The target is a DUF2553 family protein from Xylanibacillus composti.

Target sequence: MQIHIEQASMERTEDKRFVGKVYVRVEGHKQPYEIIVDSKNMKDWGYALYFQRDSGPEEEIDALDAYIDEHEDVFERIVQAAKDAYQEGKERD

Starting binder: DEEEEKVYVFRFRIVSGGKEVSIIIRIPASETSEDFAKSLRIQLLQALRSLNIKDAIESVEVKFEGAGEKFEELKELTTKLKEILKKILEELNQ

The predicted pose of the binder on its target:
């Protein structure tokens, strides 16, 4: 499965949690995705996965979810993109 | 085979304004109960905001999966998810 990270951002909330938003496109899938990643400590991450705009095939989003769950390196790529965006934001301030 | 890390999974199907959306949420079981609730709320809030859900929620279906010490506590939480989603929507419309 070829996953393309289109855009990423991350902010720290008032309650000191890190919340990242990552826009993802999968080659061969009909609709793009948005992934929210969330952590208190930048080590243990939860995520939310949904179609970015119009709903696509349920089979395709289920396949993406299973792929991320099975491939830690892919999940780390997604999280790292959000972390990189956070660091860039801090450097501009 | 394979259950080394514990994760709780929520699969939502939400209908609002005739629009059906699907949201998959995974939260590590290592979160404390307080931080688990914060993570779930944050992820739901961000998803509903990004999906531009503005109308009252017509229906909610949730499937909850997981194993571990928090399962019974979190299963009880799922009975309140419709109320939680309603309050999140009110915050988004302010």

Every structure and binding outcome here comes from computational prediction, and none is measured.

Q: Binder I23 rests on target Y50, while binder R26 pairs backbones with target Y47 and forms salt bridges to D65 and D69. How does I23S+R26L stack up against the starting design, our current lead?

A: Far behind in predicted binding, with no reliable bound structure. Stripping a hydrophobic contact and a positive charge from the binder's second strand could each be costly.

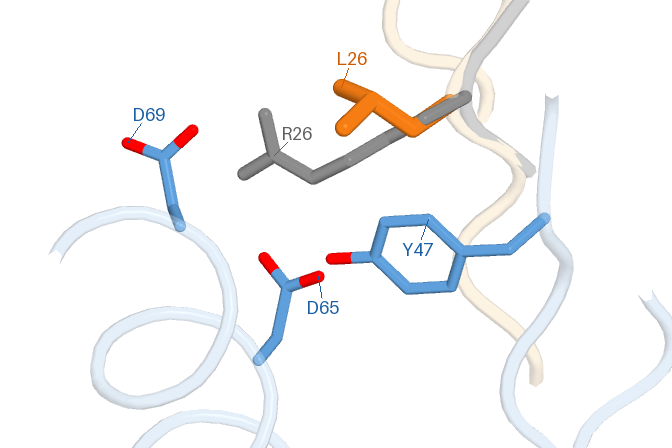
R26L near target Y47, D65 and D69, with the old side chain gray, the new one orange and target residues blue. Each close-up shows one of several predicted models, with close polar atoms joined by dashes; only those that persist from model to model count as bonds in the text.

Q: On the binder's first helix, I42 touches target R17 and V19, and Q46 touches target I36. Is predicted binding better after I42T+Q46T?

A: No, it's about the same, and the lead stays. The threonines still reach target V19 and I36, which may be enough.

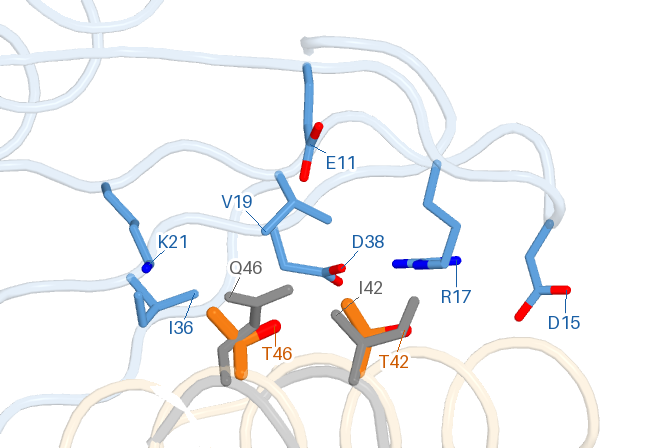
I42T+Q46T near target R17, V19 and I36.

Q: Binder I23 and A47 both sit against target Y50. How is I23K+A47L expected to bind compared with the current lead?

A: Much more weakly, and no trustworthy pose emerges. Lysine may bring charge into a nonpolar patch, or leucine may crowd it.

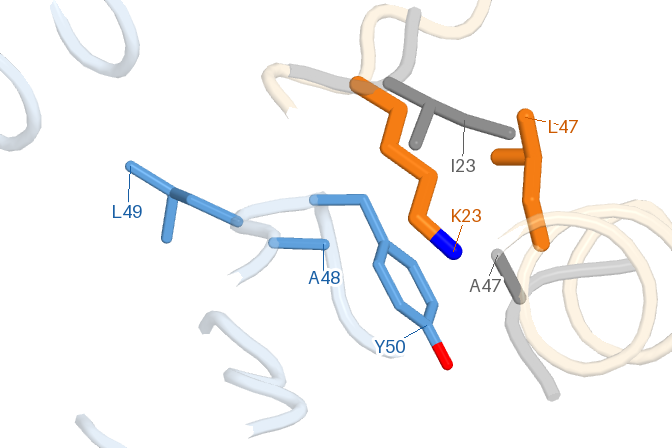
I23K+A47L near target A48, L49 and Y50.

Q: Binder D1 has no lasting target contact, and S22, on the second strand, only grazes target L49 and Y50. Does D1N+S22I lose predicted affinity?

A: No, it gains, and becomes the current lead. I22 lies against target E58, and binder R11 moves its salt bridge from target D65 to E58. N1 stays off the interface, making I22 the likelier cause. Isoleucine adds contact surface and suits a strand.

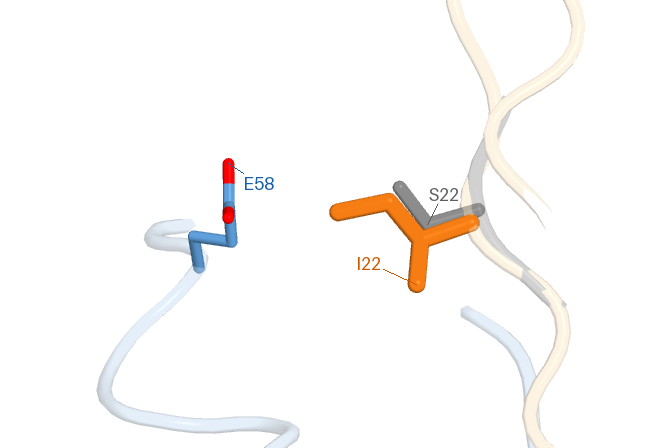
S22I beside target E58.

Q: Binder I22 touches target E58, while Q43 touches target Y47 and hydrogen-bonds to the A48 backbone. Does I22E+Q43S leave predicted binding better or worse?

A: Neither, so the lead stands. E22 sits near the like charges of target E58 and D62, and S43 makes little contact. The contacts don't explain this tolerance, but neither old side chain seems essential.

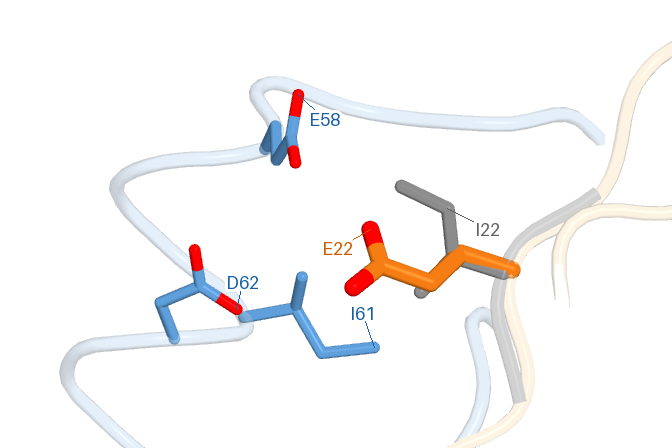
I22E near target E58, I61 and D62.

Q: Binder P28 lies against target D44, W45 and G46, and binder S50 hydrogen-bonds to target E34 and Y50. Where does P28N+S50I stand against the current lead?

A: Behind it in predicted binding. N28 only brushes proline's partners, and I50 touches target E34 and Y50 without hydrogen bonding. Either loss could be responsible.

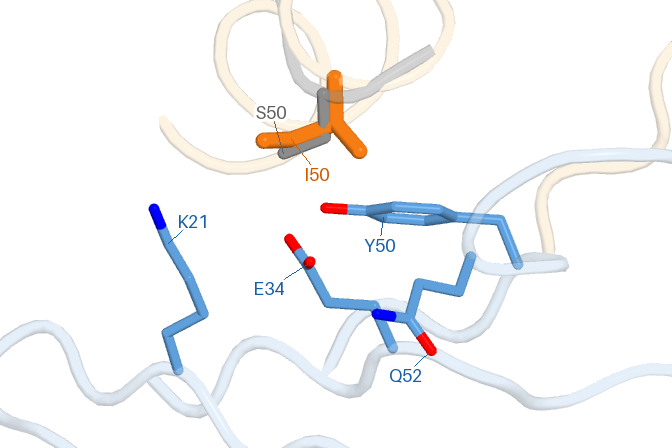
S50I near target K21, E34 and Y50.

Q: Binder I23 contacts target Y50, and S39, on the binder's first helix, hydrogen-bonds to target D38. Is modelled binding better after I23V+S39K?

A: No, it's worse. V23 still meets target Y50. K39 gains a salt bridge to target D38 but approaches the positive R17, which may outweigh the gain.

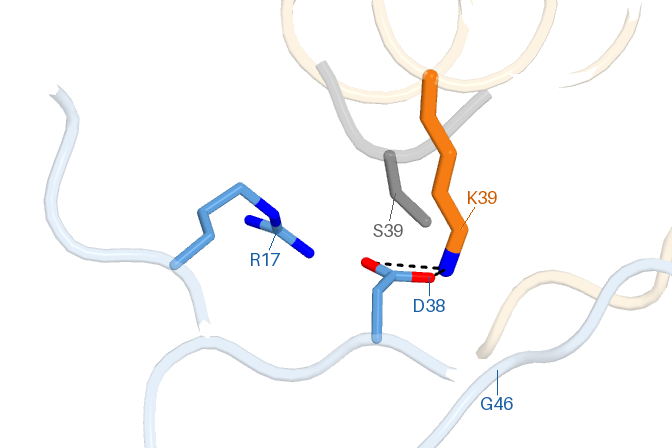
S39K near target R17 and D38.

Q: The backbone of binder E20 hydrogen-bonds to target S55, and binder D35 forms salt bridges with target R17 and K40. How is E20K+D35E predicted to bind relative to the current lead?

A: Far more weakly, with no dependable complex. One substitution reverses a charge and the other lengthens a salt-bridging side chain, but there are no contacts to show which matters.

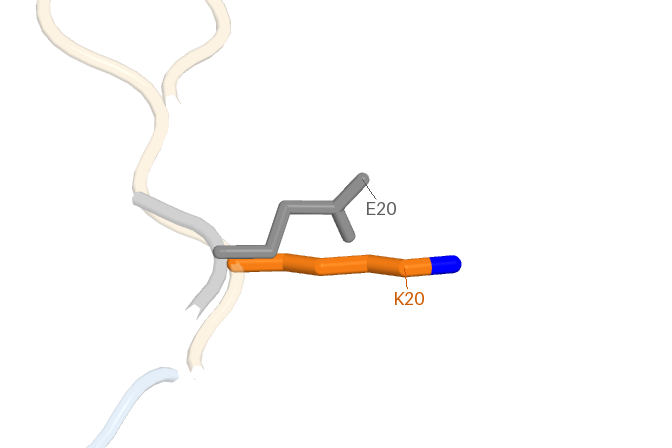
E20K with the variant overlaid on the earlier design's pose, where no target residue is near enough to draw.

Q: Binder I23 leans on target Y50, and binder S39 hydrogen-bonds to target D38. Does I23M+S39W lose predicted affinity?

A: Yes. M23 and W39 keep those partners, but binder P28 loses touch with target G46, and binder S50 no longer nestles against Y50. Tryptophan's bulk may shift the fit, though methionine could contribute.

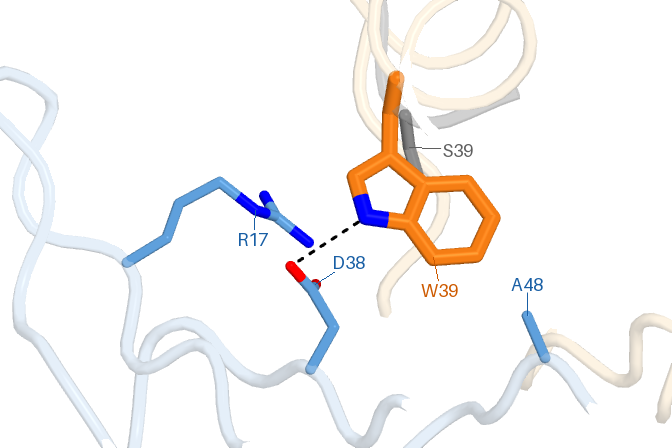
S39W near target R17, D38 and A48, with the old binder overlaid on the new pose.

Q: Binder I24 pairs backbones with target L49 and touches D65, while binder R26 engages target Y47, D65 and D69. Is predicted binding better or worse with I24N+R26K?

A: Worse. Backbone pairing and the salt bridges survive, and N24 hydrogen-bonds to target D65. Since lysine preserves most of arginine's contacts, suspicion falls on asparagine, which is less hydrophobic than isoleucine and less suited to strands.

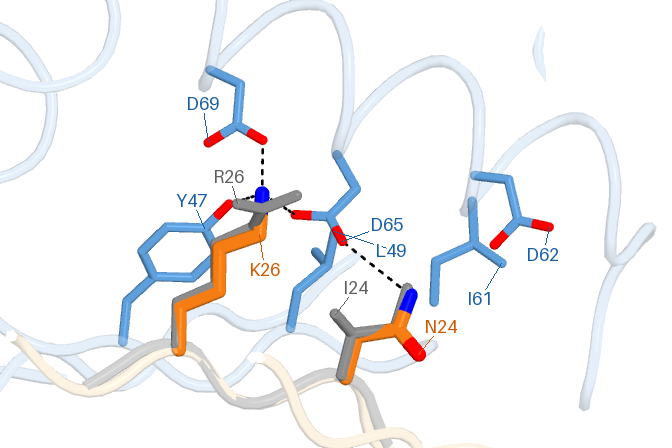
I24N+R26K near target Y47, L49, D65 and D69.

Q: Binder E20 bonds through its backbone to target S55. E31, in a binder loop, forms a salt bridge with target R17 but sits near the negative D38. How does E20K+E31D compare with the current lead?

A: It falls behind in the prediction. K20 gains a salt bridge to target E58 but drops the S55 bond, and the shorter D31 loses steady contact. The new charge pair apparently doesn't compensate.

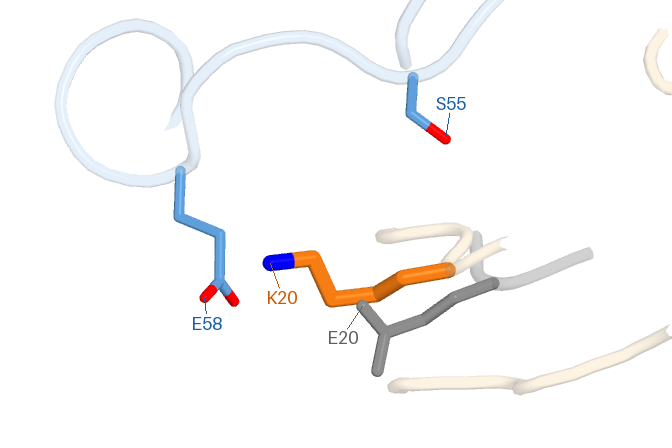
E20K near target S55 and E58.

Q: Binder S39 hydrogen-bonds to target D38, and binder Q46 rests on target I36. Does S39K+Q46H improve predicted binding?

A: No, it weakens it. H46 contacts target V19 instead, and K39 again pairs with target D38 while approaching R17. Losing with different companion substitutions makes this lysine a likely liability.

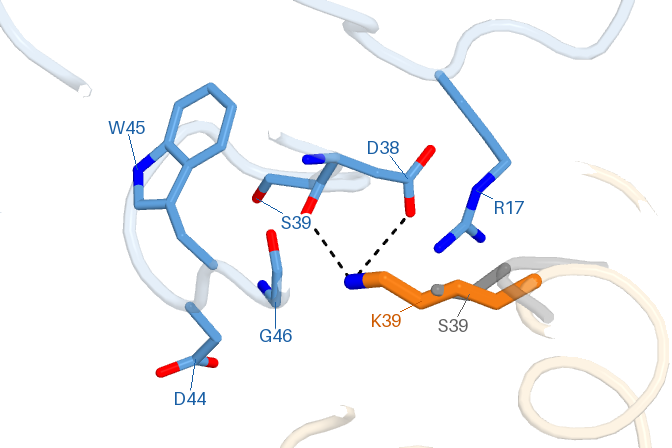
S39K near target R17, D38 and W45.

Q: Binder R26 links to target Y47, D65 and D69, and binder P28 fits against target D44, W45 and G46. How should R26Q+P28F bind compared with the current lead?

A: Much more weakly, by prediction, and its placement is uncertain. Like leucine earlier, glutamine cannot form salt bridges with the target's aspartates. Phenylalanine may also be too large for proline's spot.

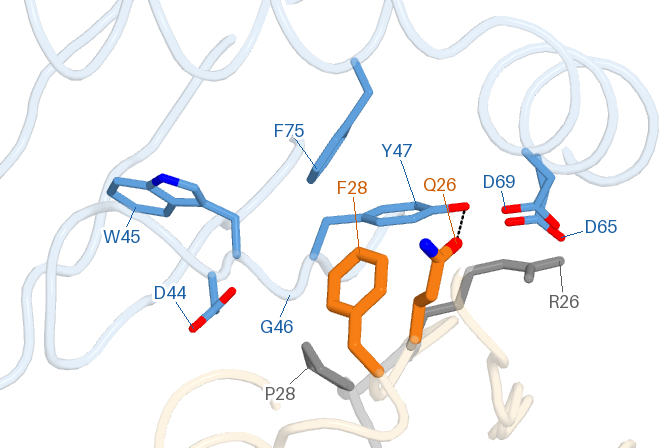
R26Q+P28F near target W45, Y47, D65 and D69.

Q: Binder Q43 contacts target Y47 and A48, and binder S50 hydrogen-bonds to target E34 and Y50. Does Q43V+S50L cost predicted affinity?

A: It does. V43 touches target I36, Y47 and A48, but L50 only skims its neighbors. Both hydrophobic replacements for binder S50 appear in weaker variants, suggesting that its small size or hydroxyl matters.

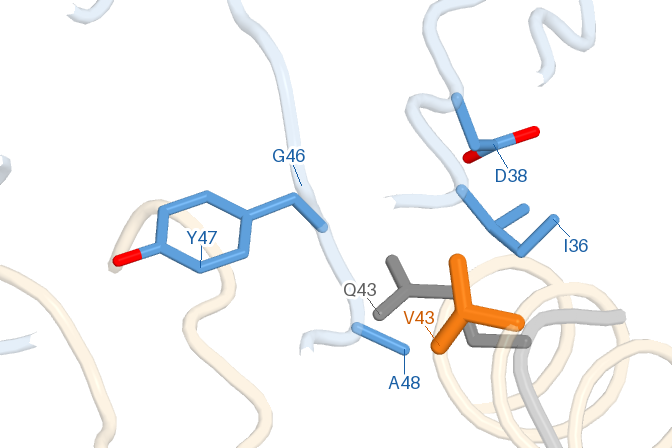
Q43V near target I36, Y47 and A48.

Q: Binder E31 lies between attraction to target R17 and repulsion from D38, while binder L40 has no stable target contact. Does E31Y+L40A make predicted binding better or worse?

A: Better, and this becomes the current lead. Y31 hydrogen-bonds to the target's D44 backbone, and binder K38 gains a salt bridge to target D15 and contact with R17. Relieving the repulsion may help. A40 stays clear of the target but could alter how its helix settles.

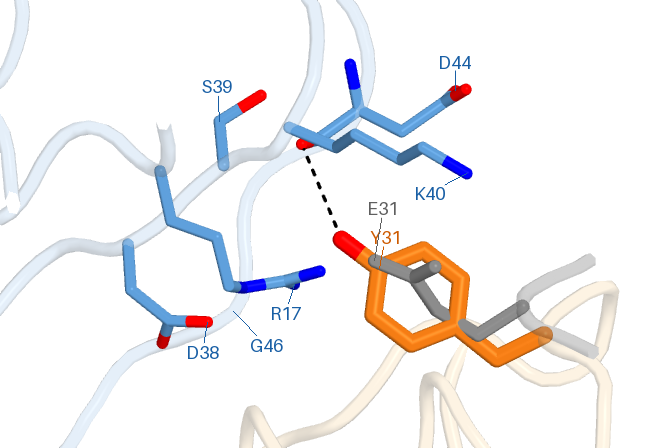
E31Y near target R17, D38 and D44.

Q: Binder I22 touches target E58, and binder I25 touches target A48. How does I22F+I25V stack up against the current lead?

A: Roughly level in predicted binding, so the lead is kept. F22 spreads across target F51, E58 and I61, while V25 loses A48. The changes may cancel, or neither may matter much.

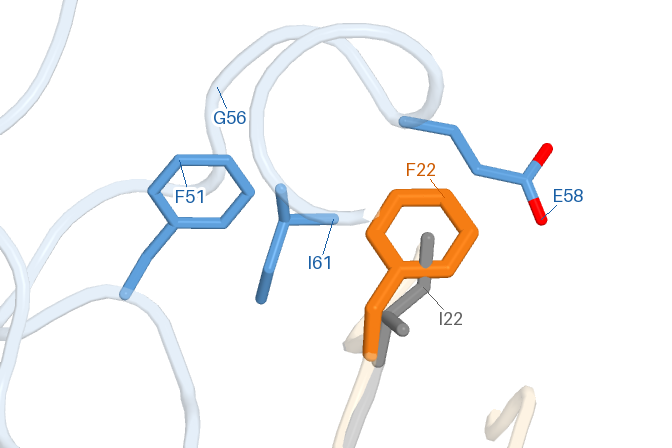
I22F near target F51, E58 and I61.

Q: Binder E20 bonds to target S55 and sits near the like-charged E58, while binder S39 hydrogen-bonds to target D38. Is predicted binding better after E20F+S39A?

A: No, it's essentially unchanged, and the lead holds. F20 keeps the backbone bond and rests against target S55 and E58. A39 hardly reaches target D38, hinting that smallness matters more there than the hydrogen bond.

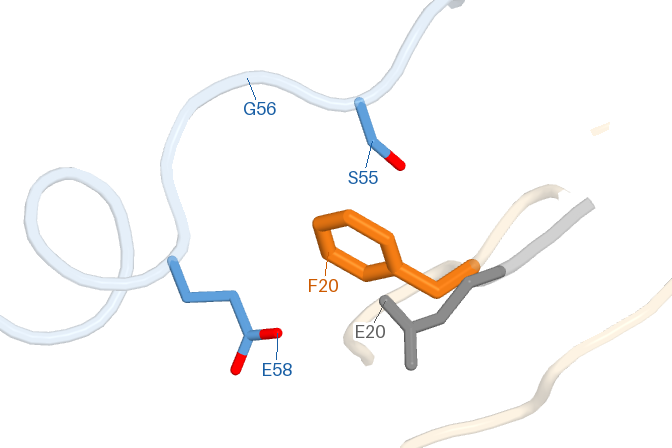
E20F near target S55, G56 and E58.

Q: Binder R26 engages target Y47, D65 and D69, and binder Q46 touches target I36 and now hydrogen-bonds to K21. How is R26K+Q46N expected to bind beside the current lead?

A: About equally, leaving the lead in place. K26 retains the backbone pairing and salt bridges, and N46 still meets target I36. Lysine seems an adequate substitute, which further implicates I24N in the earlier loss.

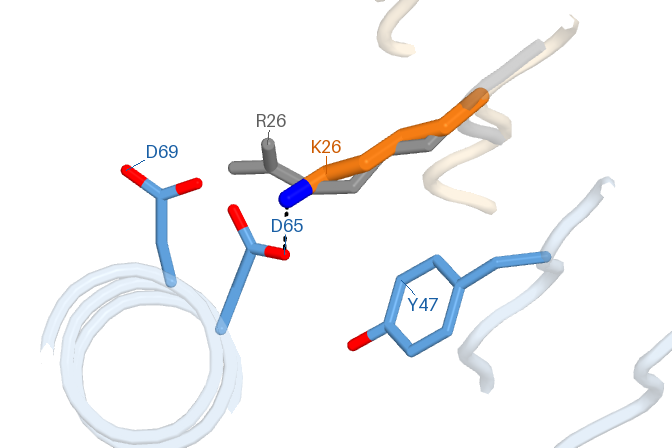
R26K near target Y47, D65 and D69.

Q: Binder S39 hydrogen-bonds to target D38, and binder I42 covers target R17, V19 and D38. Does S39R+I42Q lose predicted affinity?

A: Yes, by a wide margin. R39 pairs with target D38 but approaches R17, Q42 makes no lasting contact, and binder D35 and K38 both let go of R17. Charge repulsion and lost hydrophobic contact may together disrupt this patch.

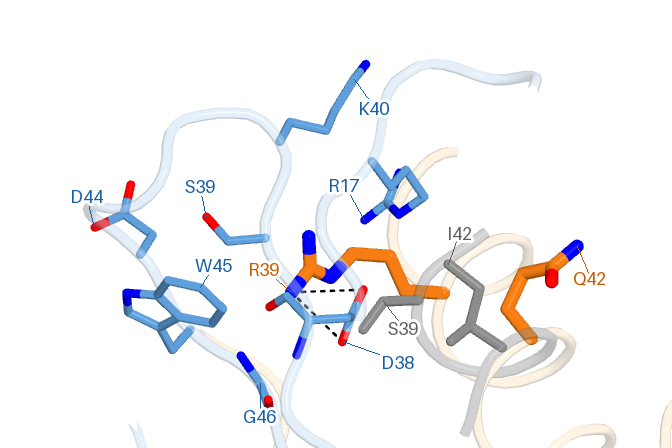
S39R+I42Q near target R17, D38 and K40.

The best design overall carries D1N+S22I+E31Y+L40A. It is predicted to bind better than the starting design, with a confidently modelled interface.

Final binder: NEEEEKVYVFRFRIVSGGKEVIIIIRIPASYTSEDFAKSARIQLLQALRSLNIKDAIESVEVKFEGAGEKFEELKELTTKLKEILKKILEELNQ

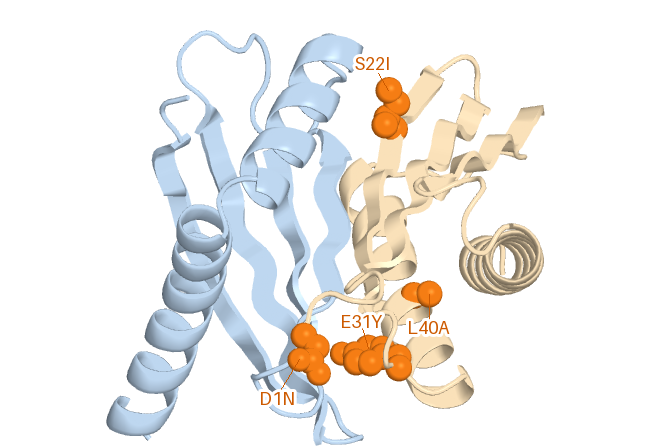
The final complex, with the target pale blue, the binder pale orange and side chains that differ from the start as orange spheres.

So what does this target want? Since the substitutions come in pairs, individual preferences are inferences. The predictions favor a binder strand that pairs with target Y47 and L49, with isoleucine at binder positions 23 and 24 and arginine or lysine at 26 to meet target D65 and D69. Proline at 28 seems to suit the target's W45 region.

Along the binder's helix, they favor aspartate at 35 facing target R17, a small residue at 39, and isoleucine or threonine at 42 against target V19. Alanine at 47 and serine at 50 are worth keeping beside target Y50. In the preceding loop, tyrosine at 31, introduced with alanine at 40, does better than the original glutamate. Binder position 22 is permissive, and 46 accepts threonine or asparagine.

The predictions argue against an uncharged residue at binder position 26, lysine at 20, bulky or positive side chains at 39, and large hydrophobic ones at 50. A new salt bridge alone is a poor guide, since several variants gain one and are still predicted to bind more weakly.